# Shaping a nanobody against an Rrf2 family regulator

The starting design is a nanobody that lies across helices and strands of an Rrf2 family transcriptional regulator from unclassified Ignavibacteria. Every structure here, and every gain, loss or tie, is computed rather than measured.

Target sequence: MKLSKKSEYALMAVKYIALQQDKTCVTAREIAKNYNLPYELVSKVLQQLTRYNVVLSIQGAKGGYRLGKGTSDISLIDIISAVEPRHQITNCMMEGSSVKDCDHYDCCMIRDPLIKIQNKIDNLLKNITVTEII

Starting nanobody: QVQLQESGGGLVQAGGSLRLSCAASGSIFGILSMGWYRQAPGKQRELVAAINDEGIINYANSVKGRFTISRDNAANTVYLQMNSLKPEDTAVYYCNVNELPGEFDVYGYWGQGTQVTVSS

Predicted complex (target, then binder):
Amino acid sequence: MKLSKKSEYALMAVKYIALQQDKTCVTAREIAKNYNLPYELVSKVLQQLTRYNVVLSIQGAKGGYRLGKGTSDISLIDIISAVEPRHQITNCMMEGSSVKDCDHYDCCMIRDPLIKIQNKIDNLLKNITVTEII
Amino acid sequence: QVQLQESGGGLVQAGGSLRLSCAASGSIFGILSMGWYRQAPGKQRELVAAINDEGIINYANSVKGRFTISRDNAANTVYLQMNSLKPEDTAVYYCNVNELPGEFDVYGYWGQGTQVTVSS
């Protein structure tokens, strides 16, 4: 499995927020400045993280983002899935896939082992939490 | 500006059920997610359940199998069906709505909270 830049920045953003224990929340501008990234990129990542409840947004003059759950309750798969909903090894393994989505679907003898491998990878990422990467 | 109207809280005996609702009104550009957080006395506000604009649902582990979140997109309303209630579910429940009012930033709106009390 190859992680995109979007997943890298999502992990970096969550890590930064988790390490700001002395702040009530963290702004997209602050994260962008810390990593020397465009504001729009960081904002899009935070939109997806909010959409999937990995972080929560607080409005107002002292607003921004904080973690939606404790660091031991946010897994790496939670973060990756928020920005990469289709993080499968092959197209044949996408949820909602049908015979039409794979040219060799009817005769593919390796699909069952690839599904088992994908499940093992997902379980590994599910068991690694934000606490372990900060 | 978005206003939230919560209802459905109250006192119930353990094992009972309650249904919370939260209607969003006002100038609504786009709702990114809706859900419920709760805060017990002396504890931090924690996620209970949320549903995003794609229909992806996230539950806290402590409520899976007992609580069901749903939304009515035409009414901009989110519901929380709470079954098999336990005394540890006693908390103030806050409706949360996340809106994307501009290009990039998300605005989180919070209800005033509704008390849920589960007696033993």
């Amino acid at each position: 499995m190859k992680l995109s830049k979007k997943s890298e920045y999502a992990l970096m953003a969550v890590k930064y927020i988790a390490l700001q224990q002395d702040k009530t929340c963290v702004t997209a501008r602050e994260i962008a400045k810390n990593y020397n990234l465009p504001y729009e990129l960081v904002s899009k990542v935070l939109q997806q993280l909010t959409r999937y409840n990995v972080v929560l947004s607080i409005q107002g003059a002292k607003g921004g983002y904080r973690l939606g759950k404790g660091t031991s309750d946010i897994s790496l798969i939670d973060i990756i899935s928020a920005v990469e909903p289709r993080h499968q090894i092959t197209n044949c393994m996408m949820e909602g896939s049908s015979v039409k989505d794979c040219d060799h679907y009817d005769c593919c003898m390796i699909r069952d082992p690839l599904i088992k491998i994908q499940n093992k990878i997902d379980n590994l990422l599910k068991n690694i939490t934000v606490t372990e990467i900060i | 500006q978005v206003q939230l109207q919560e209802s459905g809280g109250g006192l119930v005996q353990a094992g009972g059920s309650l249904r919370l609702s939260c209607a969003a009104s006002g100038s609504i550009f786009g709702i990114l997610s809706m859900g419920w957080y709760r805060q017990a006395p002396g504890k931090q506000r924690e996620l209970v359940a949320a549903i995003n604009d794609e229909g992806i649902i996230n539950y806290a582990n402590s409520v899976k199998g007992r609580f069901t979140i749903s939304r009515d997109n035409a009414a901009n309303t989110v519901y929380l069906q709470m079954n098999s209630l336990k005394p540890e579910d006693t908390a103030v429940y806050y409706c949360n709505v996340n809106e994307l009012p501009g290009e990039f930033d998300v605005y989180g709106y919070w209800g005033q909270g509704t008390q849920v009390t589960v007696s033993s």

Numbering runs sequentially along each chain, with no antibody scheme. The nanobody's CDR1 and CDR2 loops gather around target Arg51, which lies against binder Leu32 and forms salt bridges with binder Asp53 and Glu54. CDR3 follows the target helix from Tyr39 to Thr50 and reaches the strand at Ser57. The framework meets target Leu56 and Lys69.

## CDR3 between helix and strand

Round 1 makes the replacements V106P and Y107D. Binder Val106 rests against target Gln47, Thr50 and Ser57, with backbone hydrogen bonds to Ser57 and Tyr65, while binder Tyr107 leans on target Gln59. Predicted affinity falls, so the starting design remains the template, the best design so far. The variant has no reliable placement. Proline may disrupt the backbone bonding, or aspartate may poorly replace the aromatic ring.

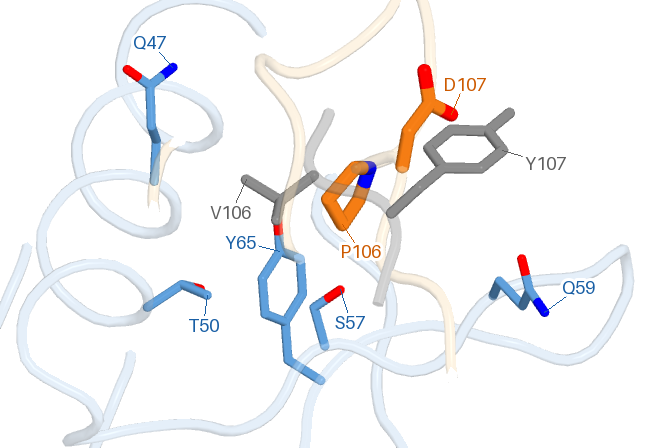
V106P and Y107D, with old side chains gray, new ones orange, and target Gln47, Thr50, Ser57, Gln59 and Tyr65 blue. Dashes in these pictures mark polar contacts in a single prediction; the discussion ignores those that don't recur across predictions.

## CDR2 and CDR3 along the helix

Round 2 combines N52I and P101V. Binder Asn52 touches target Arg51 and hydrogen-bonds to its backbone, whereas binder Pro101 has no lasting contact. The result is a large predicted gain, and this becomes the template. Ile52 lies against both target Arg51 and Tyr52, suggesting that nonpolar contact with arginine's stem and tyrosine's ring outweighs the lost bond. The framework also gains hydrogen bonds to target Asn53 and Arg66. Val101 stays off the target but could contribute through loop shape.

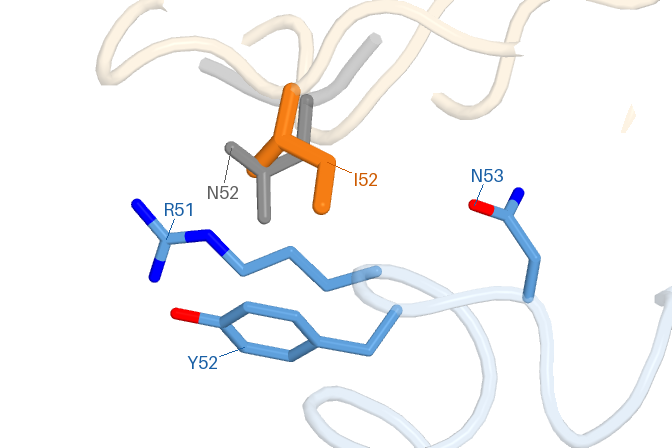
N52I beside target Arg51, Tyr52 and Asn53.

Round 3 tries L100V and F104M. Binder Leu100 meets target Gln47, and binder Phe104 covers target Glu40, Ser43 and Lys44. The variant underperforms the template in silico. Val100 still reaches Gln47, but Met104 misses Ser43, and binder Gln44 loses its bond to target Arg66. A shorter branch and a flexible chain may cover the helix less well.

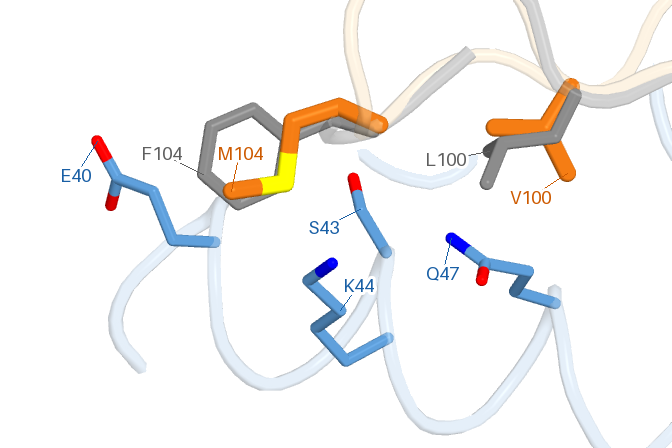
L100V and F104M along target Glu40, Ser43, Lys44 and Gln47.

Round 4 introduces G30N and E54D. In the current template, neither Gly30 nor Glu54 holds a consistent target contact. Predicted affinity rises, and both replacements join the template. Asp54 touches and hydrogen-bonds to target Tyr52, while Asn30 finds no partner. Binder Ser33 gains a bond to the backbone of target Arg51, and binder Gln44 switches from target Arg66 to Asp22. The shorter acid may fit Tyr52 better, though its effect cannot be separated from Asn30's.

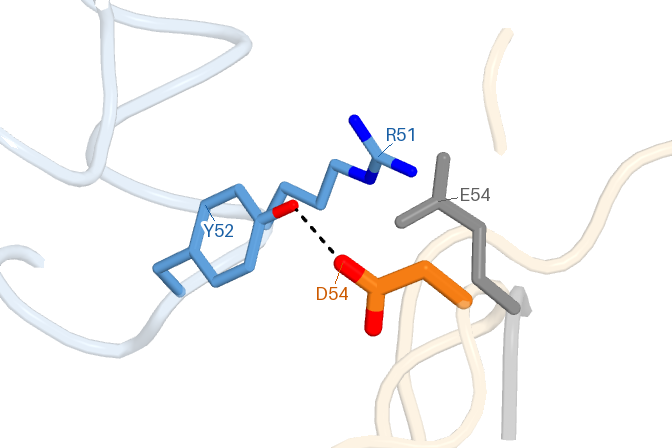
E54D beside target Arg51 and Tyr52.

## Polar contacts at the helix end

Round 5 pairs S33I with N58D. Binder Ser33 has its bond to target Arg51, and binder Asn58 hydrogen-bonds to target Asn53 and the Tyr52 backbone. By the model, this variant is far less likely to bind. No dependable pose emerges. Isoleucine lacks serine's hydroxyl and aspartate lacks asparagine's donor group, so either could break these bonds.

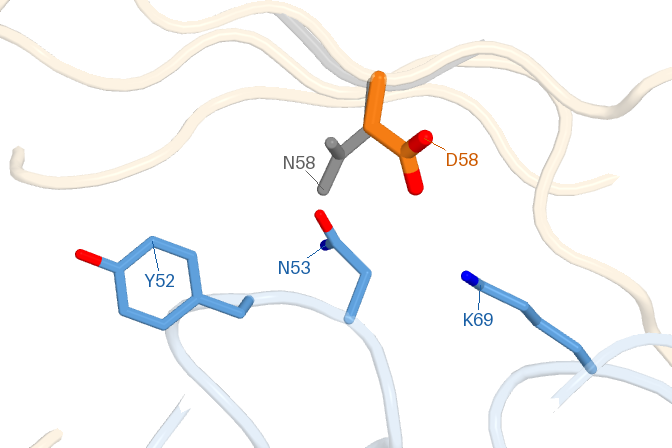
N58D laid onto the template's pose, near target Tyr52, Asn53 and Lys69.

Round 6 tests S33D and N98Q, changing the serine bonded to target Arg51 and the asparagine resting on target Thr50. Predicted affinity falls sharply. The model cannot place the variant with confidence, but added charge or extra length may be hard to accommodate here.

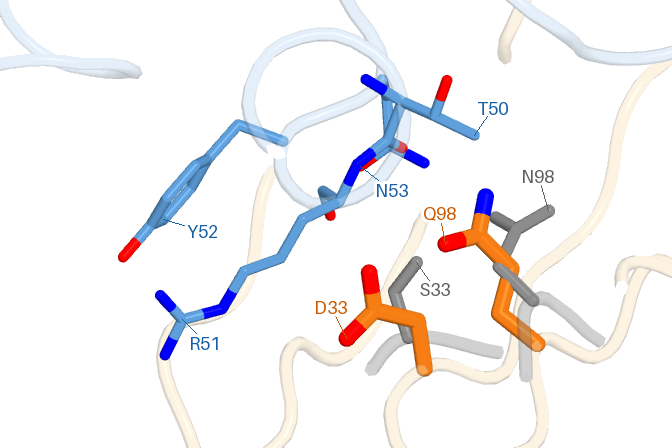
S33D and N98Q overlaid on the template's pose, with target Thr50, Arg51, Tyr52 and Asn53.

## The CDR3 loop and the helix face

Round 7 makes E99K and G102S, at two binder positions without persistent target contacts. Predicted affinity is essentially unchanged, and the template stays. Neither new residue engages the target, which may explain the tolerance. Binder Glu103 gains a salt bridge to target Lys44, with no evident net benefit.

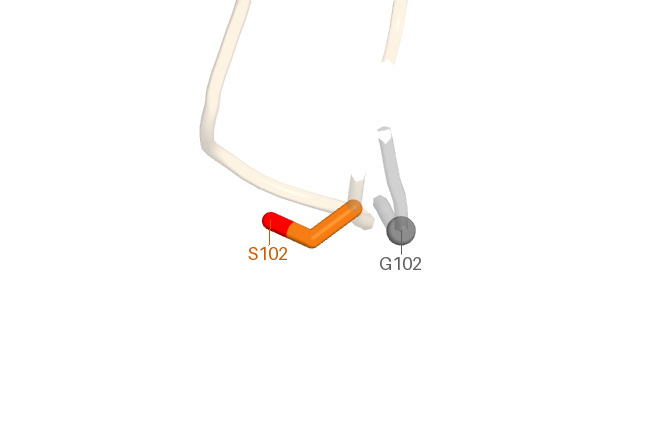
G102S, with no target residue near enough to draw.

Round 8 combines I52M and F104P. Binder Ile52 sits against target Arg51 and Tyr52, and binder Phe104 against target Glu40 and Lys44. The pair is expected to reduce affinity greatly. With no trustworthy pose, the cause is uncertain: proline removes the aromatic ring and constrains the loop, while methionine gives up isoleucine's compact branching.

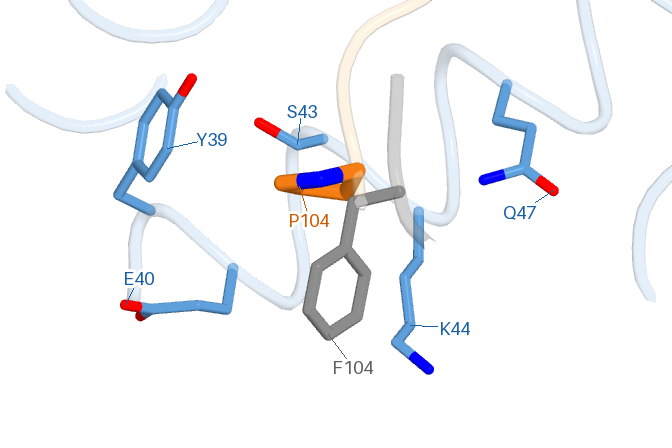
F104P facing target Tyr39, Glu40, Ser43, Lys44 and Gln47.

Round 9 changes the same two helix contacts with I52K and F104Y. The predicted loss is large. Lys52 still touches target Arg51 and Tyr52, and Tyr104 covers target Glu40, Ser43 and Lys44. However, binder Leu32 and Ser33 lose hold of Arg51, even as binder Gly108 gains backbone bonds. A positive charge beside arginine may unsettle that patch, though the tyrosine could also contribute.

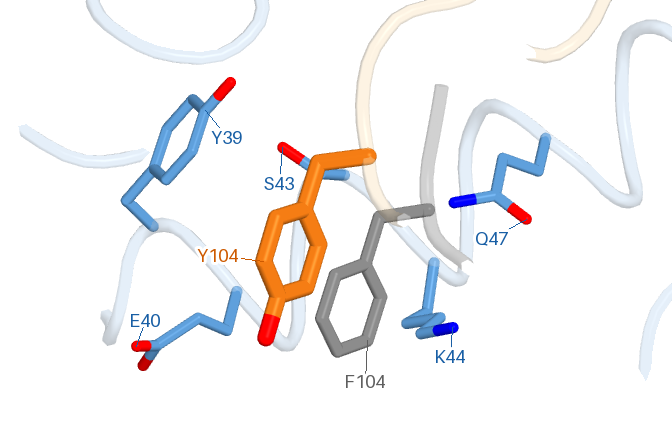
F104Y beside target Tyr39, Glu40, Ser43, Lys44 and Gln47.

Round 10 brings S33G and F104W, replacing the hydroxyl bonded to target Arg51 and the ring on target Glu40 and Lys44. The design heavily underperforms in silico. Its position on the target is unresolved. Glycine cannot supply the side-chain bond, and tryptophan may be too bulky for the helix face.

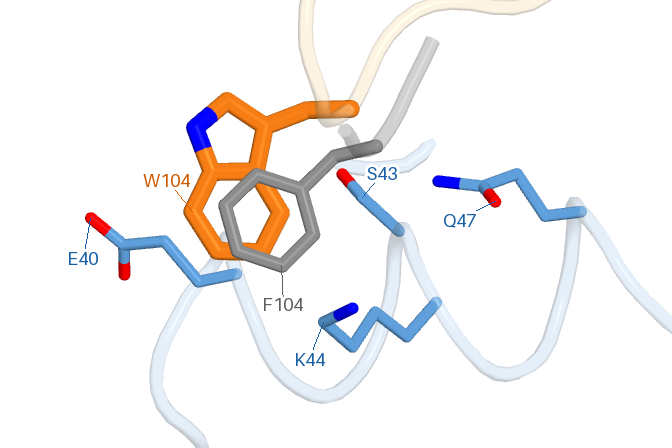
F104W near target Glu40, Ser43, Lys44 and Gln47.

Round 11 joins F104Y to G108F. Binder Phe104 rests on target Glu40 and Lys44, and the backbone of binder Gly108 bonds to target Gln59. Predicted affinity falls steeply, and no convincing complex forms. The loop may need glycine's flexibility, but F104Y also appears in round 9's loss, so either replacement could be responsible.

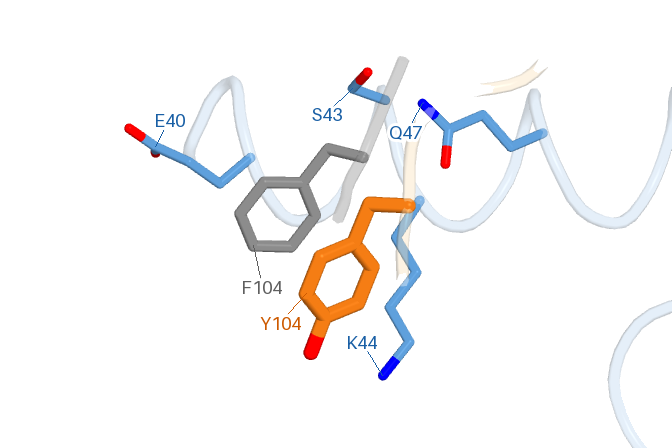
F104Y with target Glu40, Ser43, Lys44 and Gln47.

## Around target Arg51 and Gln47

Round 12 tries L32S and N98Y, where binder Leu32 touches target Arg51 and binder Asn98 touches target Thr50. This gives a large predicted loss. Both new residues keep those partners, but binder Ser33 loses its bond to Arg51, and binder Tyr37 and Asp54 no longer press against target Gly68 and Tyr52, respectively. Shrinking one side chain while enlarging another may shift how the nanobody sits.

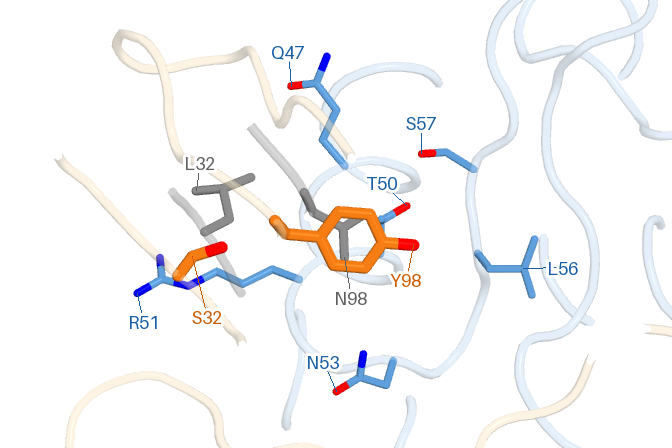
L32S and N98Y among target Gln47, Thr50, Arg51, Asn53, Leu56 and Ser57.

Round 13 makes N58D and L100R. Binder Asn58 bonds to target Tyr52 and Asn53, while binder Leu100 lies on target Gln47. The model finds binding much less likely and offers no firm pose. Both designs carrying N58D fare poorly, consistent with a need for the neutral amide, though neither isolates it.

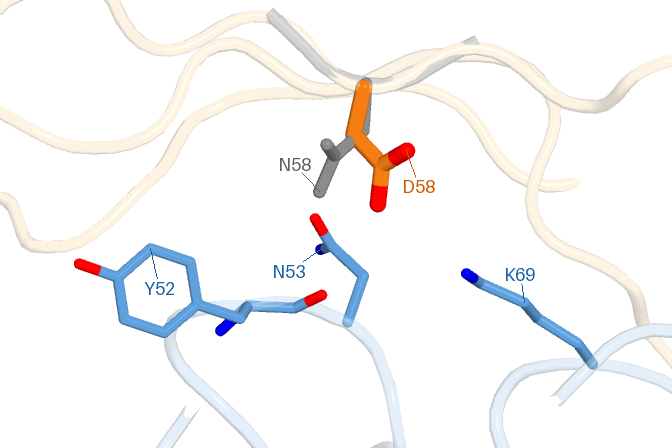
N58D superimposed on the template's pose, beside target Tyr52, Asn53 and Lys69.

Round 14 applies L32K and S33D to neighbouring binder residues that both contact target Arg51. Predicted affinity falls a long way. The binding geometry is uncertain, but lysine could repel the arginine, and aspartate cannot donate a hydrogen bond as serine can.

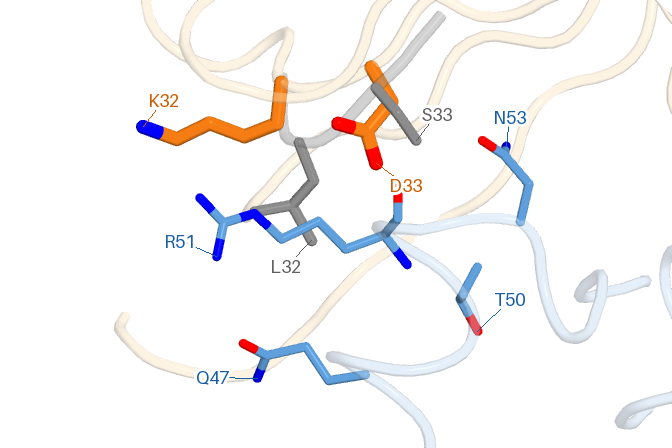
L32K and S33D laid onto the template's pose, with target Gln47, Thr50, Arg51 and Asn53.

Round 15 pairs L32M with D53Y. Binder Leu32 flanks target Arg51, and binder Asp53 forms a salt bridge with it. These replacements are expected to reduce affinity substantially. The variant finds no settled position. Losing the charge pair is a plausible cause, although methionine's part is unknown.

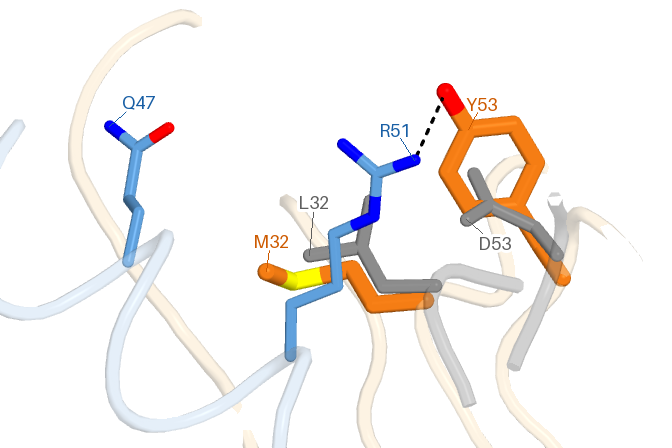
L32M and D53Y near target Gln47 and Arg51.

Round 16 introduces L32Q and Y107Q, where the old side chains lean on target Arg51 and Gln59, respectively. The variant underperforms by a wide margin in silico. Both glutamines keep those contacts and add hydrogen bonds, Gln32 to target Gln47 and Gln107 to target Gln59, while binder Glu103 loses its backbone bond to Gln47. The contacts do not readily explain so large a loss, though the new bonds may not repay the cost of shedding water.

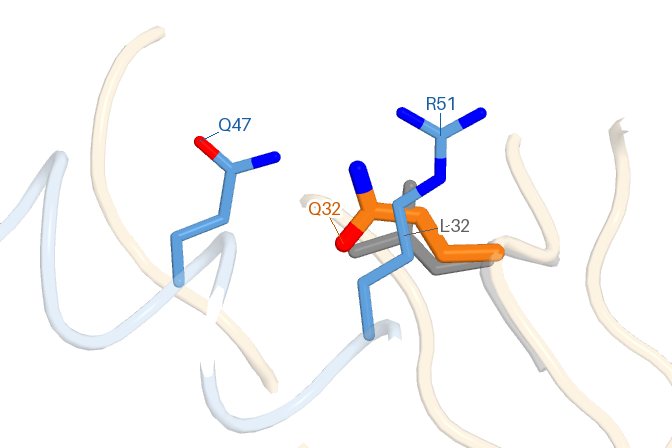
L32Q beside target Gln47 and Arg51.

## The whole interface

The best design is the template from round 4, carrying G30N, N52I, E54D and P101V. By the model, it is far more likely to bind than the start, and its interface is confidently predicted.

Final nanobody: QVQLQESGGGLVQAGGSLRLSCAASGSIFNILSMGWYRQAPGKQRELVAAIIDDGIINYANSVKGRFTISRDNAANTVYLQMNSLKPEDTAVYYCNVNELVGEFDVYGYWGQGTQVTVSS

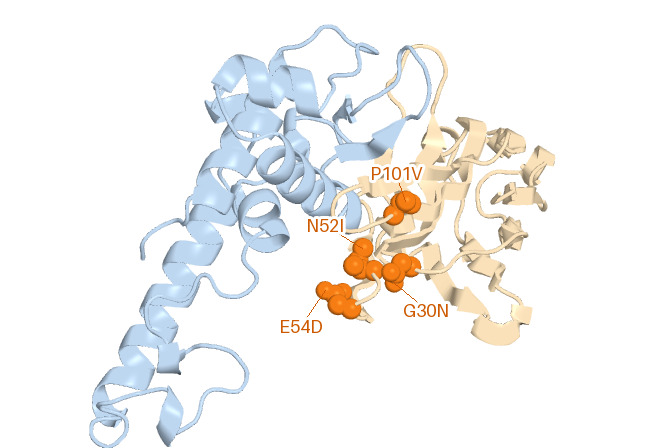
The final complex, with the target pale blue, the binder pale orange and side chains that differ from the start as orange spheres.

The predictions favor a binder that encloses target Arg51 and Tyr52 with branched nonpolar side chains, Leu32 and Ile52, and short acids, Asp53 and Asp54. Beside these, small neutral polar residues suit the helix end: binder Ser33 and Asn58 for hydrogen bonds, and Asn98 against target Thr50. In CDR3, they favor keeping Leu100, Phe104 and Val106 as nonpolar cover for the helix, with Tyr107 and Gly108 at target Gln59. Framework Tyr37, Leu47 and Trp110 extend the contact over the adjoining strands and loops.

Because the replacements come in pairs, individual warnings are tentative. The predictions argue against positive charge beside target Arg51, removing its salt bridge, altering the small polar contacts, or putting proline at CDR3 contact positions. They also discourage trading nonpolar contact for polar side chains, even when extra hydrogen bonds appear.